Designing a minibinder against an alphaproteobacterial oxidoreductase

The target is an oxidoreductase from Alphaproteobacteria, possibly a single domain of the enzyme. Its binding site is mostly helical and mixes aromatic side chains with many arginines.

Target sequence: MPLVKGNHVVDDEFVALADEDSIPDRGGILISAARFLADPDGILARDGKVGVIWPNNRDLDDLVPCLSQLAVVGLVFPTFKDGRAYSQARILRERYAYRGELRATGQVLRDQFVFMLRAGFDTFSVKKDSDAEAFAGVAKRYSVFYQPTGDGRVPAFRRRLGFNIAGANP

The starting binder is a 74-residue protein with three helices: QKLSEEEIKEMMSFIQSQFEYLAEMKENGENKEEVYDHFDFLLDMLDELEEYADPEEVRYLESQFEYMFNEFFQ

This is the structural model for those sequences.
């Protein structure tokens, strides 16, 4: 599957494993959340980078303690309209300061690309080579910025609403 | 770089689609913290639109946003 990073289509250095696949001794792997959580210490002890594909309907609590040891967190768009992965990405980047690769997977569509960038995704797993080239082209055109919460300017509407996003606790 | 008219329209359309999704989250009894964080994500985009878009269209989106937010939290 083509992978877009920045404005380029890149080779994926991670091997996606089905739950029944043997875990190789070395090299980068991508595994399901359930498989990872069954033995996180054992999987993290192996020689190689570890990435986890986290479902959009699972709480992030079990992932958080391992974030500093994960090279990739993949979040899932089961359909393009499902907004849960946007919220997960924002939480990982802003609340937990995850600095590894944050990968969009599932139904990753060109029309949603800029909004995925705004949420904090930095890589995009797309299904077709033609879509991957279109994604890279869109990335070149947009100077879209990840916007952190609580910067020096608080917009008037946010103040009128009394919405305290930066202070929101789990 | 300034937002183009096309980018403004795409952003407004995206926000509208997410109001539909928020309605589904409410009916499904979704996690309150995730709902709050989704509103935060959309509010950042509304804040940017306020700088570039037609004020009447922005006020309309803000009124929809406020209505949806109050339905969840008040």
């Amino acid at each position: 599957m083509p992978l877009v990073k920045g404005n380029h289509v890149v080779d994926d250095e991670f091997v996606a494993l089905a739950d029944e696949d043997s875990i190789p001794d070395r090299g980068g792997i991508l595994i399901s959340a359930a498989r990872f959580l069954a033995d996180p210490d054992g999987i993290l002890a192996r020689d190689g980078k570890v990435g986890v594909i986290w479902p959009n309907n699972r709480d992030l609590d079990d992932l958080v303690p391992c974030l500093s040891q994960l090279a990739v967190v993949g979040l899932v768009f089961p359909t393009f309209k499902d907004g849960r992965a946007y919220s997960q990405a924002r939480i990982l980047r802003e609340r937990y300061a995850y600095r590894g690769e944050l990968r969009a997977t599932g139904q990753v569509l060109r029309d949603q690309f800029v909004f995925m960038l705004r949420a904090g995704f930095d890589t995009f797993s797309v299904k077709k080579d033609s879509d991957a080239e279109a994604f890279a082209g869109v990335a070149k055109r947009y100077s879209v910025f990840y916007q952190p919460t609580g910067d020096g300017r608080v917009p008037a509407f946010r103040r009128r609403l009394g919405f305290n996003i930066a202070g929101a606790n789990p | 770089q300034k937002l183009s008219e096309e980018e403004i329209k795409e952003m407004m359309s995206f926000i509208q689609s997410q109001f539909e999704y928020l309605a589904e989250m409410k009916e499904n009894g979704e996690n309150k913290e995730e709902v709050y964080d989704h509103f935060d994500f959309l509010l950042d985009m509304l804040d940017e639109l306020e700088e570039y878009a037609d004020p009447e269209e922005v006020r309309y989106l803000e009124s929809q946003f406020e209505y949806m937010f109050n339905e969840f939290f008040q």

Binder helix 1 lies against target Tyr86 and Phe115, and helix 3 against target Phe157 and Leu161. Helix 2 runs across the site, setting acidic side chains against target Arg90, Arg95, Arg118 and Arg158. All structures and binding effects described here are computed rather than measured. Each mutant is made from the running best, initially the starting binder, and compared with it.

Phe14Trp is expected to leave binding about as it is. In helix 1, binder Phe14 rests against target Tyr86 and Phe115. Tryptophan keeps these contacts, reaches target Phe80 and hydrogen bonds to its backbone. Elsewhere, some contacts form while others lapse, including that of binder His38 with target Tyr86, so gains and losses may cancel. Phe14 stays.

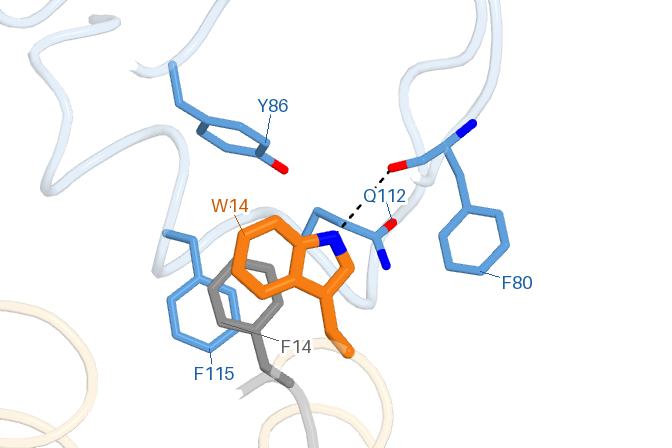
Phe14Trp near target Phe80, Tyr86 and Phe115, with the old side chain in gray, the new one in orange and target residues in blue. The close-ups each come from a single predicted structure, whose polar contacts are dashed; some don't hold up in repeat predictions, and the text doesn't count them.

The next mutant, Asp47Gln, is predicted to bind about as tightly as the running best. Binder Asp47, in helix 2, contacts target Pro155 and forms a salt bridge with Arg158. Neutral glutamine gives up both and only grazes target Arg153. The bridge may be dispensable here because binder Asp40 and Asp44 also pair with that arginine. The substitution is not kept.

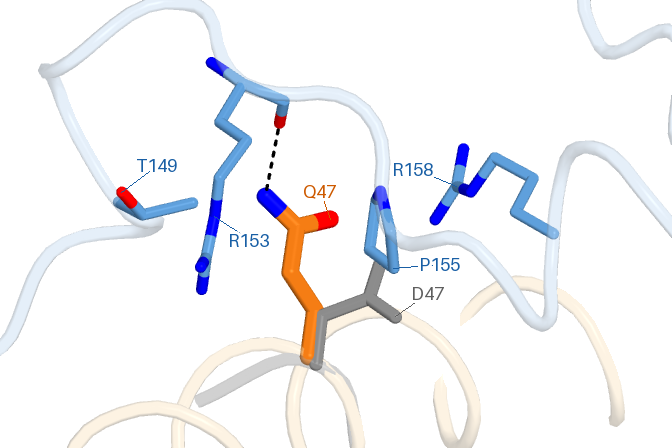
Asp47Gln with target Arg153, Pro155 and Arg158.

Incorporating Glu51Gln is predicted to boost affinity. Neither side chain at this helix 2 position holds a steady contact with the target. Elsewhere, binder His38 gains a hydrogen bond to the backbone of target Gly83, and binder Tyr21 loses contact with target Arg84. Removing a charge from a very acidic helix may ease internal repulsion, but the contacts offer no clear explanation. This mutant becomes the running best.

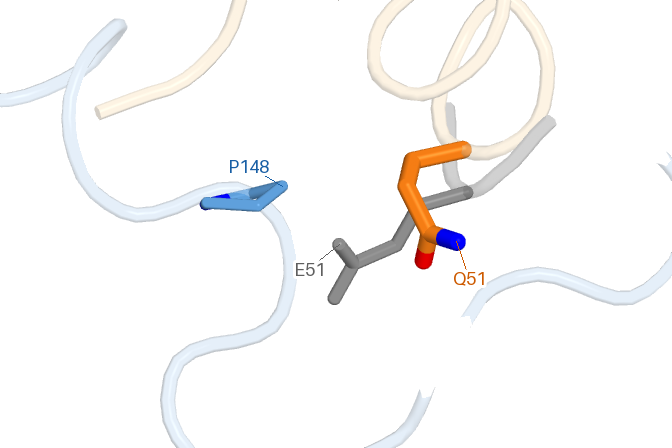
Glu51Gln with target Pro148.

Asp40Asn is expected to weaken binding. Binder Asp40, in helix 2, forms salt bridges with target Arg90 and Arg158, although it also lies near the like-charged target Glu94. The mutant cannot be placed reliably on the target, so its contacts are unknown. Because asparagine has nearly the shape of aspartate, the missing charge is the likely cause. Asp40 is retained.

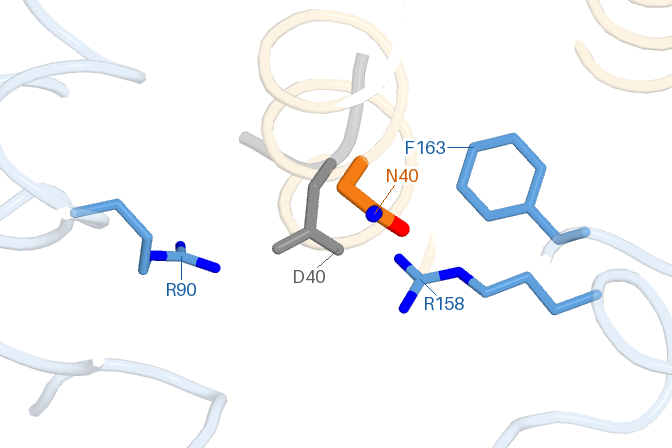
Asp40Asn with target Arg90, Arg158 and Phe163.

With Asp40Glu, the modelled binder holds the target about as tightly as the running best. The longer side chain keeps the bridge to target Arg158, loses the one to Arg90 and touches Phe163, while no longer lying close to Glu94. Together with the asparagine mutant, this suggests that negative charge matters more here than exact length. The running best is unchanged.

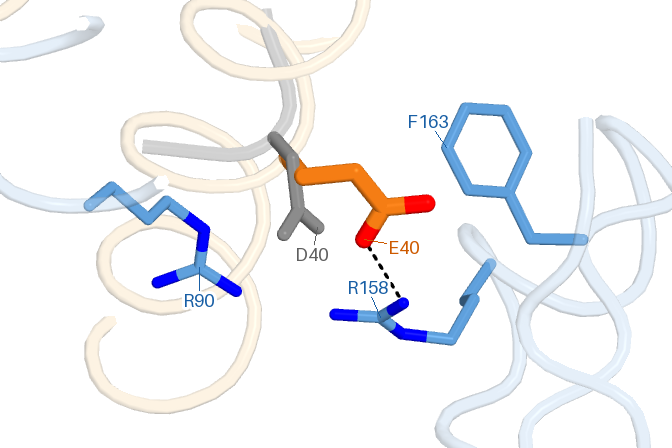
Asp40Glu with target Arg90, Arg158 and Phe163.

Incorporating Glu48Phe/Glu50Val, both in helix 2, has little effect on predicted affinity. Binder Glu48 forms a salt bridge with target Arg118, whereas phenylalanine lies against target Val114, Arg118, Tyr142 and Tyr146. Binder Glu50 only brushes target Pro155 and Ala156, and valine makes no lasting contact. The binder also shifts, bringing its Leu3 to target Tyr146 and drawing its Phe41 away from target Arg118. New packing appears to offset what is lost, and the pair is not carried forward.

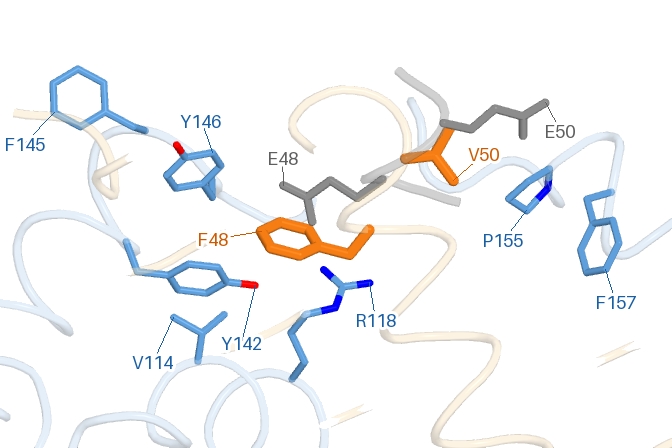
Glu48Phe/Glu50Val with target Val114, Arg118, Tyr142, Tyr146 and Pro155.

Tyr36Phe/Leu43His is expected to weaken binding. In helix 2, binder Tyr36 contacts target Ile165, and binder Leu43 sits against target Phe157 and Arg158. The mutant has no dependable docked structure. One substitution removes a hydroxyl group and the other puts a polar ring on a partly hydrophobic surface, so either or both could be responsible. Neither is kept.

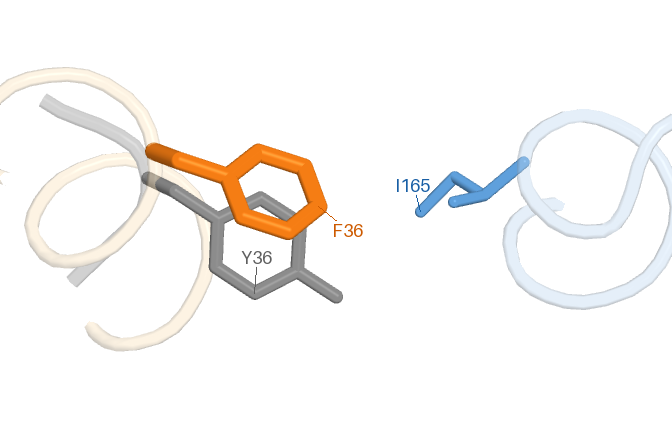
Tyr36Phe near target Ile165, with the mutant laid onto the earlier design's pose.

Glu10Val gives a binder predicted to be looser than the running best. Binder Glu10, in helix 1, makes only glancing contact with target Phe115, and the mutant's position on the target is uncertain. So light a contact does not explain the loss. The charge may contribute at longer range, and valine is also a poorer helix former. Glu10 stays.

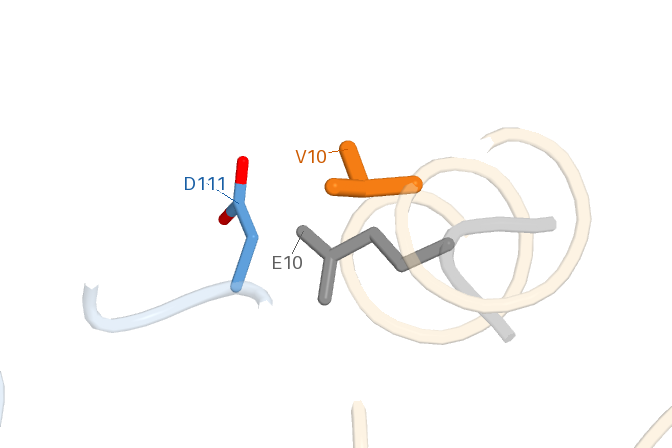
Glu10Val with target Asp111.

Incorporating Tyr21Glu/Glu50Val is predicted to reduce affinity. Binder Tyr21, in helix 1, hydrogen bonds to target Asp82 and lies against Asp82 and Gly83, while binder Glu50 is at the fringe of the interface. No reliable complex emerges for the mutant. Replacing the ring with a negative charge beside an aspartate is a plausible cause, especially as Glu50Val was tolerated in another pair, but neither substitution is tested alone. Both are discarded.

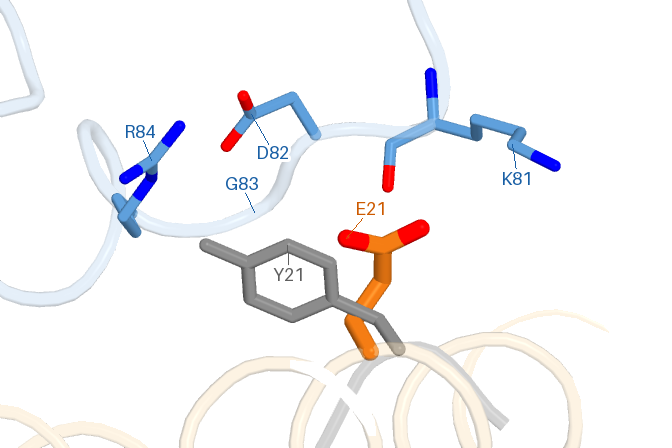
Tyr21Glu with target Lys81, Asp82, Gly83 and Arg84.

Asp40Tyr/Asp44Glu is expected to weaken binding. These binder aspartates lie one turn apart in helix 2, and each pairs with target Arg90 and Arg158. The mutant's binding mode cannot be assigned with confidence. Tyrosine removes the charge at position 40, as asparagine did, which could account for the result, though lengthening residue 44 may contribute. Both aspartates remain.

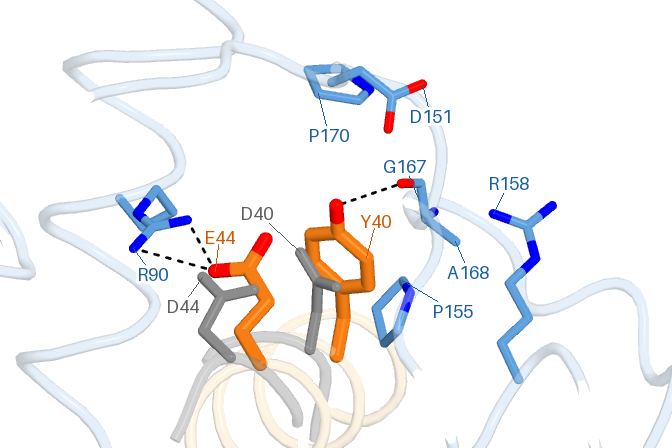
Asp40Tyr/Asp44Glu with target Arg90, Pro155 and Arg158.

Phe14Val/Leu46Phe yields a binder predicted to be far tighter than the running best. Binder residue 14 gives up target Tyr86, keeps Phe115 and now touches Asp111. In helix 2, where Leu46 scarcely reached target Phe157, phenylalanine packs against it. Binder Ile15 also meets target Phe115, and binder Glu10 forms a salt bridge with target Arg110, although a few contacts near target Gly83 and Ile91 lapse. The smaller valine may let helix 1 settle differently while the new ring adds aromatic packing, but their shares cannot be separated. This mutant becomes the running best.

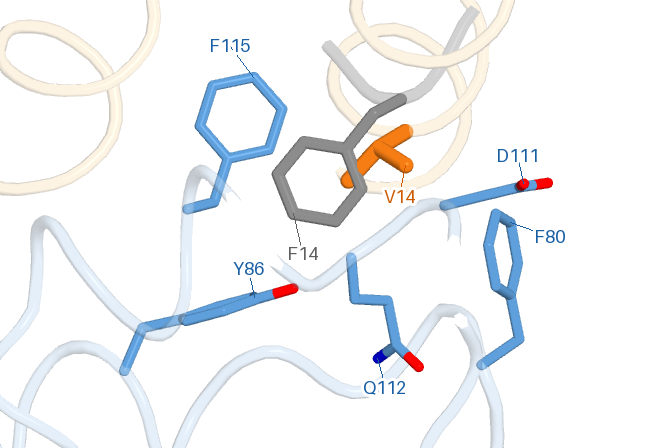
Phe14Val with target Phe80, Tyr86, Asp111 and Phe115.

Incorporating Phe41Met is predicted to reduce affinity sharply. Binder Phe41, in the middle of helix 2, nestles among target Tyr86, Phe115, Arg118 and Ala119. Methionine retains only the contact with Tyr86, and binder Asp44 now lies near the like-charged target Glu94. Methionine is hydrophobic too, but a flexible chain apparently cannot fill this space as a broad, rigid ring does. Phe41 stays.

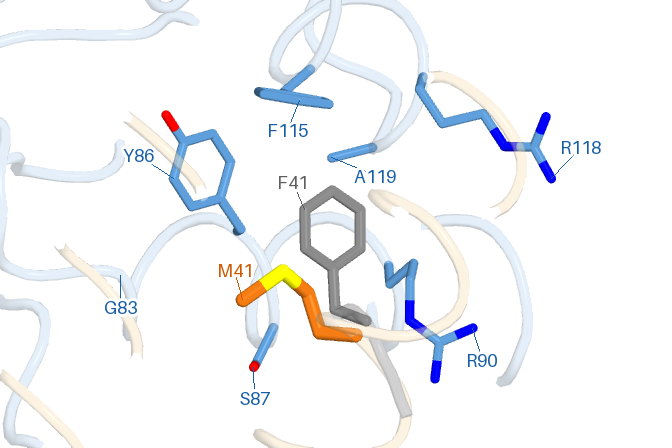
Phe41Met with target Tyr86, Phe115, Arg118 and Ala119.

Tyr36Lys is expected to weaken binding greatly. In the running best, binder Tyr36 lies along target Ala168, Asn169 and Pro170 at the end of the chain. Lysine leaves these residues for target Phe163, and binder Tyr21 loses a hydrogen bond to target Arg84. A flat ring probably suits this surface better than a flexible cation. The earlier pair containing Tyr36Phe also fared worse, so a ring alone may not suffice. Tyr36 is retained.

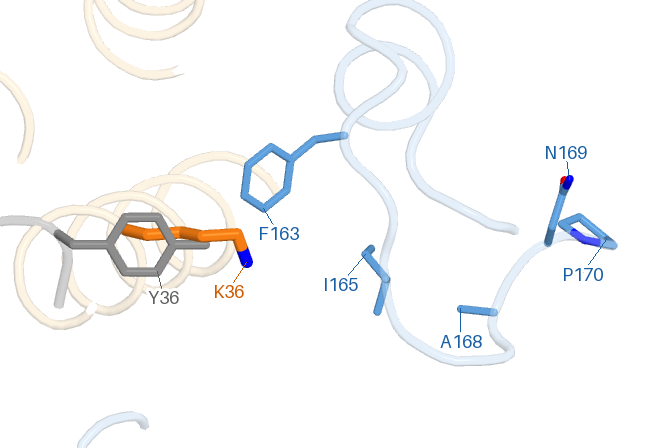
Tyr36Lys with target Phe163, Ala168, Asn169 and Pro170.

The Glu10Leu mutant is predicted to bind more loosely than the running best. Binder Glu10 by now pairs with target Arg110 while touching the like-charged Asp111. Leucine keeps the contact with Asp111 but cannot form the salt bridge. Since leucine favors helices and valine also fared worse, loss of the carboxylate is the simplest shared explanation. The substitution is dropped.

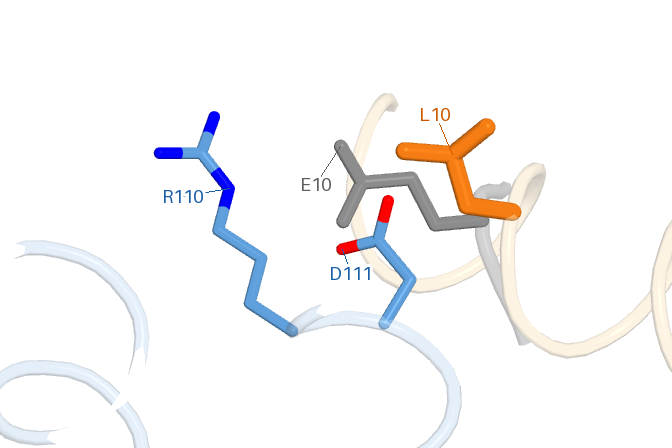
Glu10Leu with target Arg110 and Asp111.

Incorporating Glu33Arg is predicted to boost affinity. Binder Glu33, in helix 2, paired with target Arg95 at the start but has no steady partner in the running best. Arginine reaches the backbone of target Pro170 and hydrogen bonds to it. Binder Tyr36 gains a hydrogen bond to the backbone of target Ile165, and binder Gln1 and Leu3 meet target Phe145. These gains seem to outweigh placing a positive charge near target Arg95. This mutant becomes the running best.

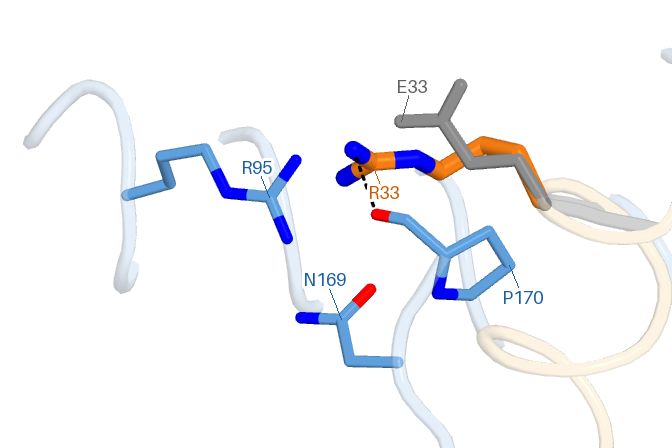
Glu33Arg with target Arg95, Asn169 and Pro170.

Asp47Glu is expected to weaken binding. Binder Asp47 now bridges target Arg118 and Arg158. Glutamate keeps Arg118 and Pro155 but loses Arg158, which pairs with binder Asp40 instead. Binder Arg33 and Glu50 also lose hydrogen bonds to the target backbone. Glutamine, of similar length, was tolerated earlier, so the shorter side chain may matter only in this more developed interface. Asp47 stays.

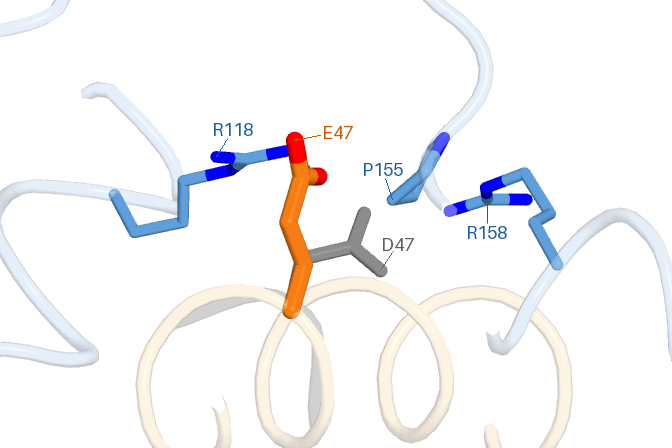
Asp47Glu with target Arg118, Pro155 and Arg158.

The best design overall carries Phe14Val/Glu33Arg/Leu46Phe/Glu51Gln. It is predicted to bind far better than the starting binder, and its interface is modelled with confidence.

Final sequence: QKLSEEEIKEMMSVIQSQFEYLAEMKENGENKREVYDHFDFLLDMFDELEQYADPEEVRYLESQFEYMFNEFFQ

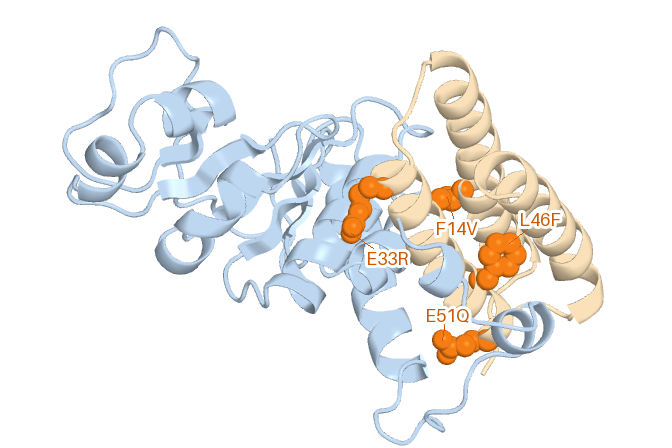
The final complex, with the target in pale blue, the binder in pale orange and side chains that differ from the start as orange spheres.

For this target, the predictions favor a binder that combines aromatic packing with well-placed acids, chiefly along helix 2. Binder Phe41 fills the space by target Tyr86, Phe115 and Ala119, and binder Tyr36 covers the target's C-terminal residues. Valine at 14 and phenylalanine at 46 are favored as a pair, facing target Phe115 and Phe157 respectively. Binder Tyr21 and Leu43 appear worth keeping, though each was changed only within a pair.

Among polar residues, the predictions favor an acid at binder position 40, alongside Asp44 and Asp47, facing the cluster of target Arg90, Arg118 and Arg158, and a glutamate at 10 facing target Arg110. Not every position needs an acid: arginine at 33, which reaches the target backbone, and neutral glutamine at 51 both improve predicted binding. The changes to avoid are flexible chains in place of the rings at 36 and 41, removal of the charge at 10 or 40, and a longer acid at 47 once it bridges neighboring arginines.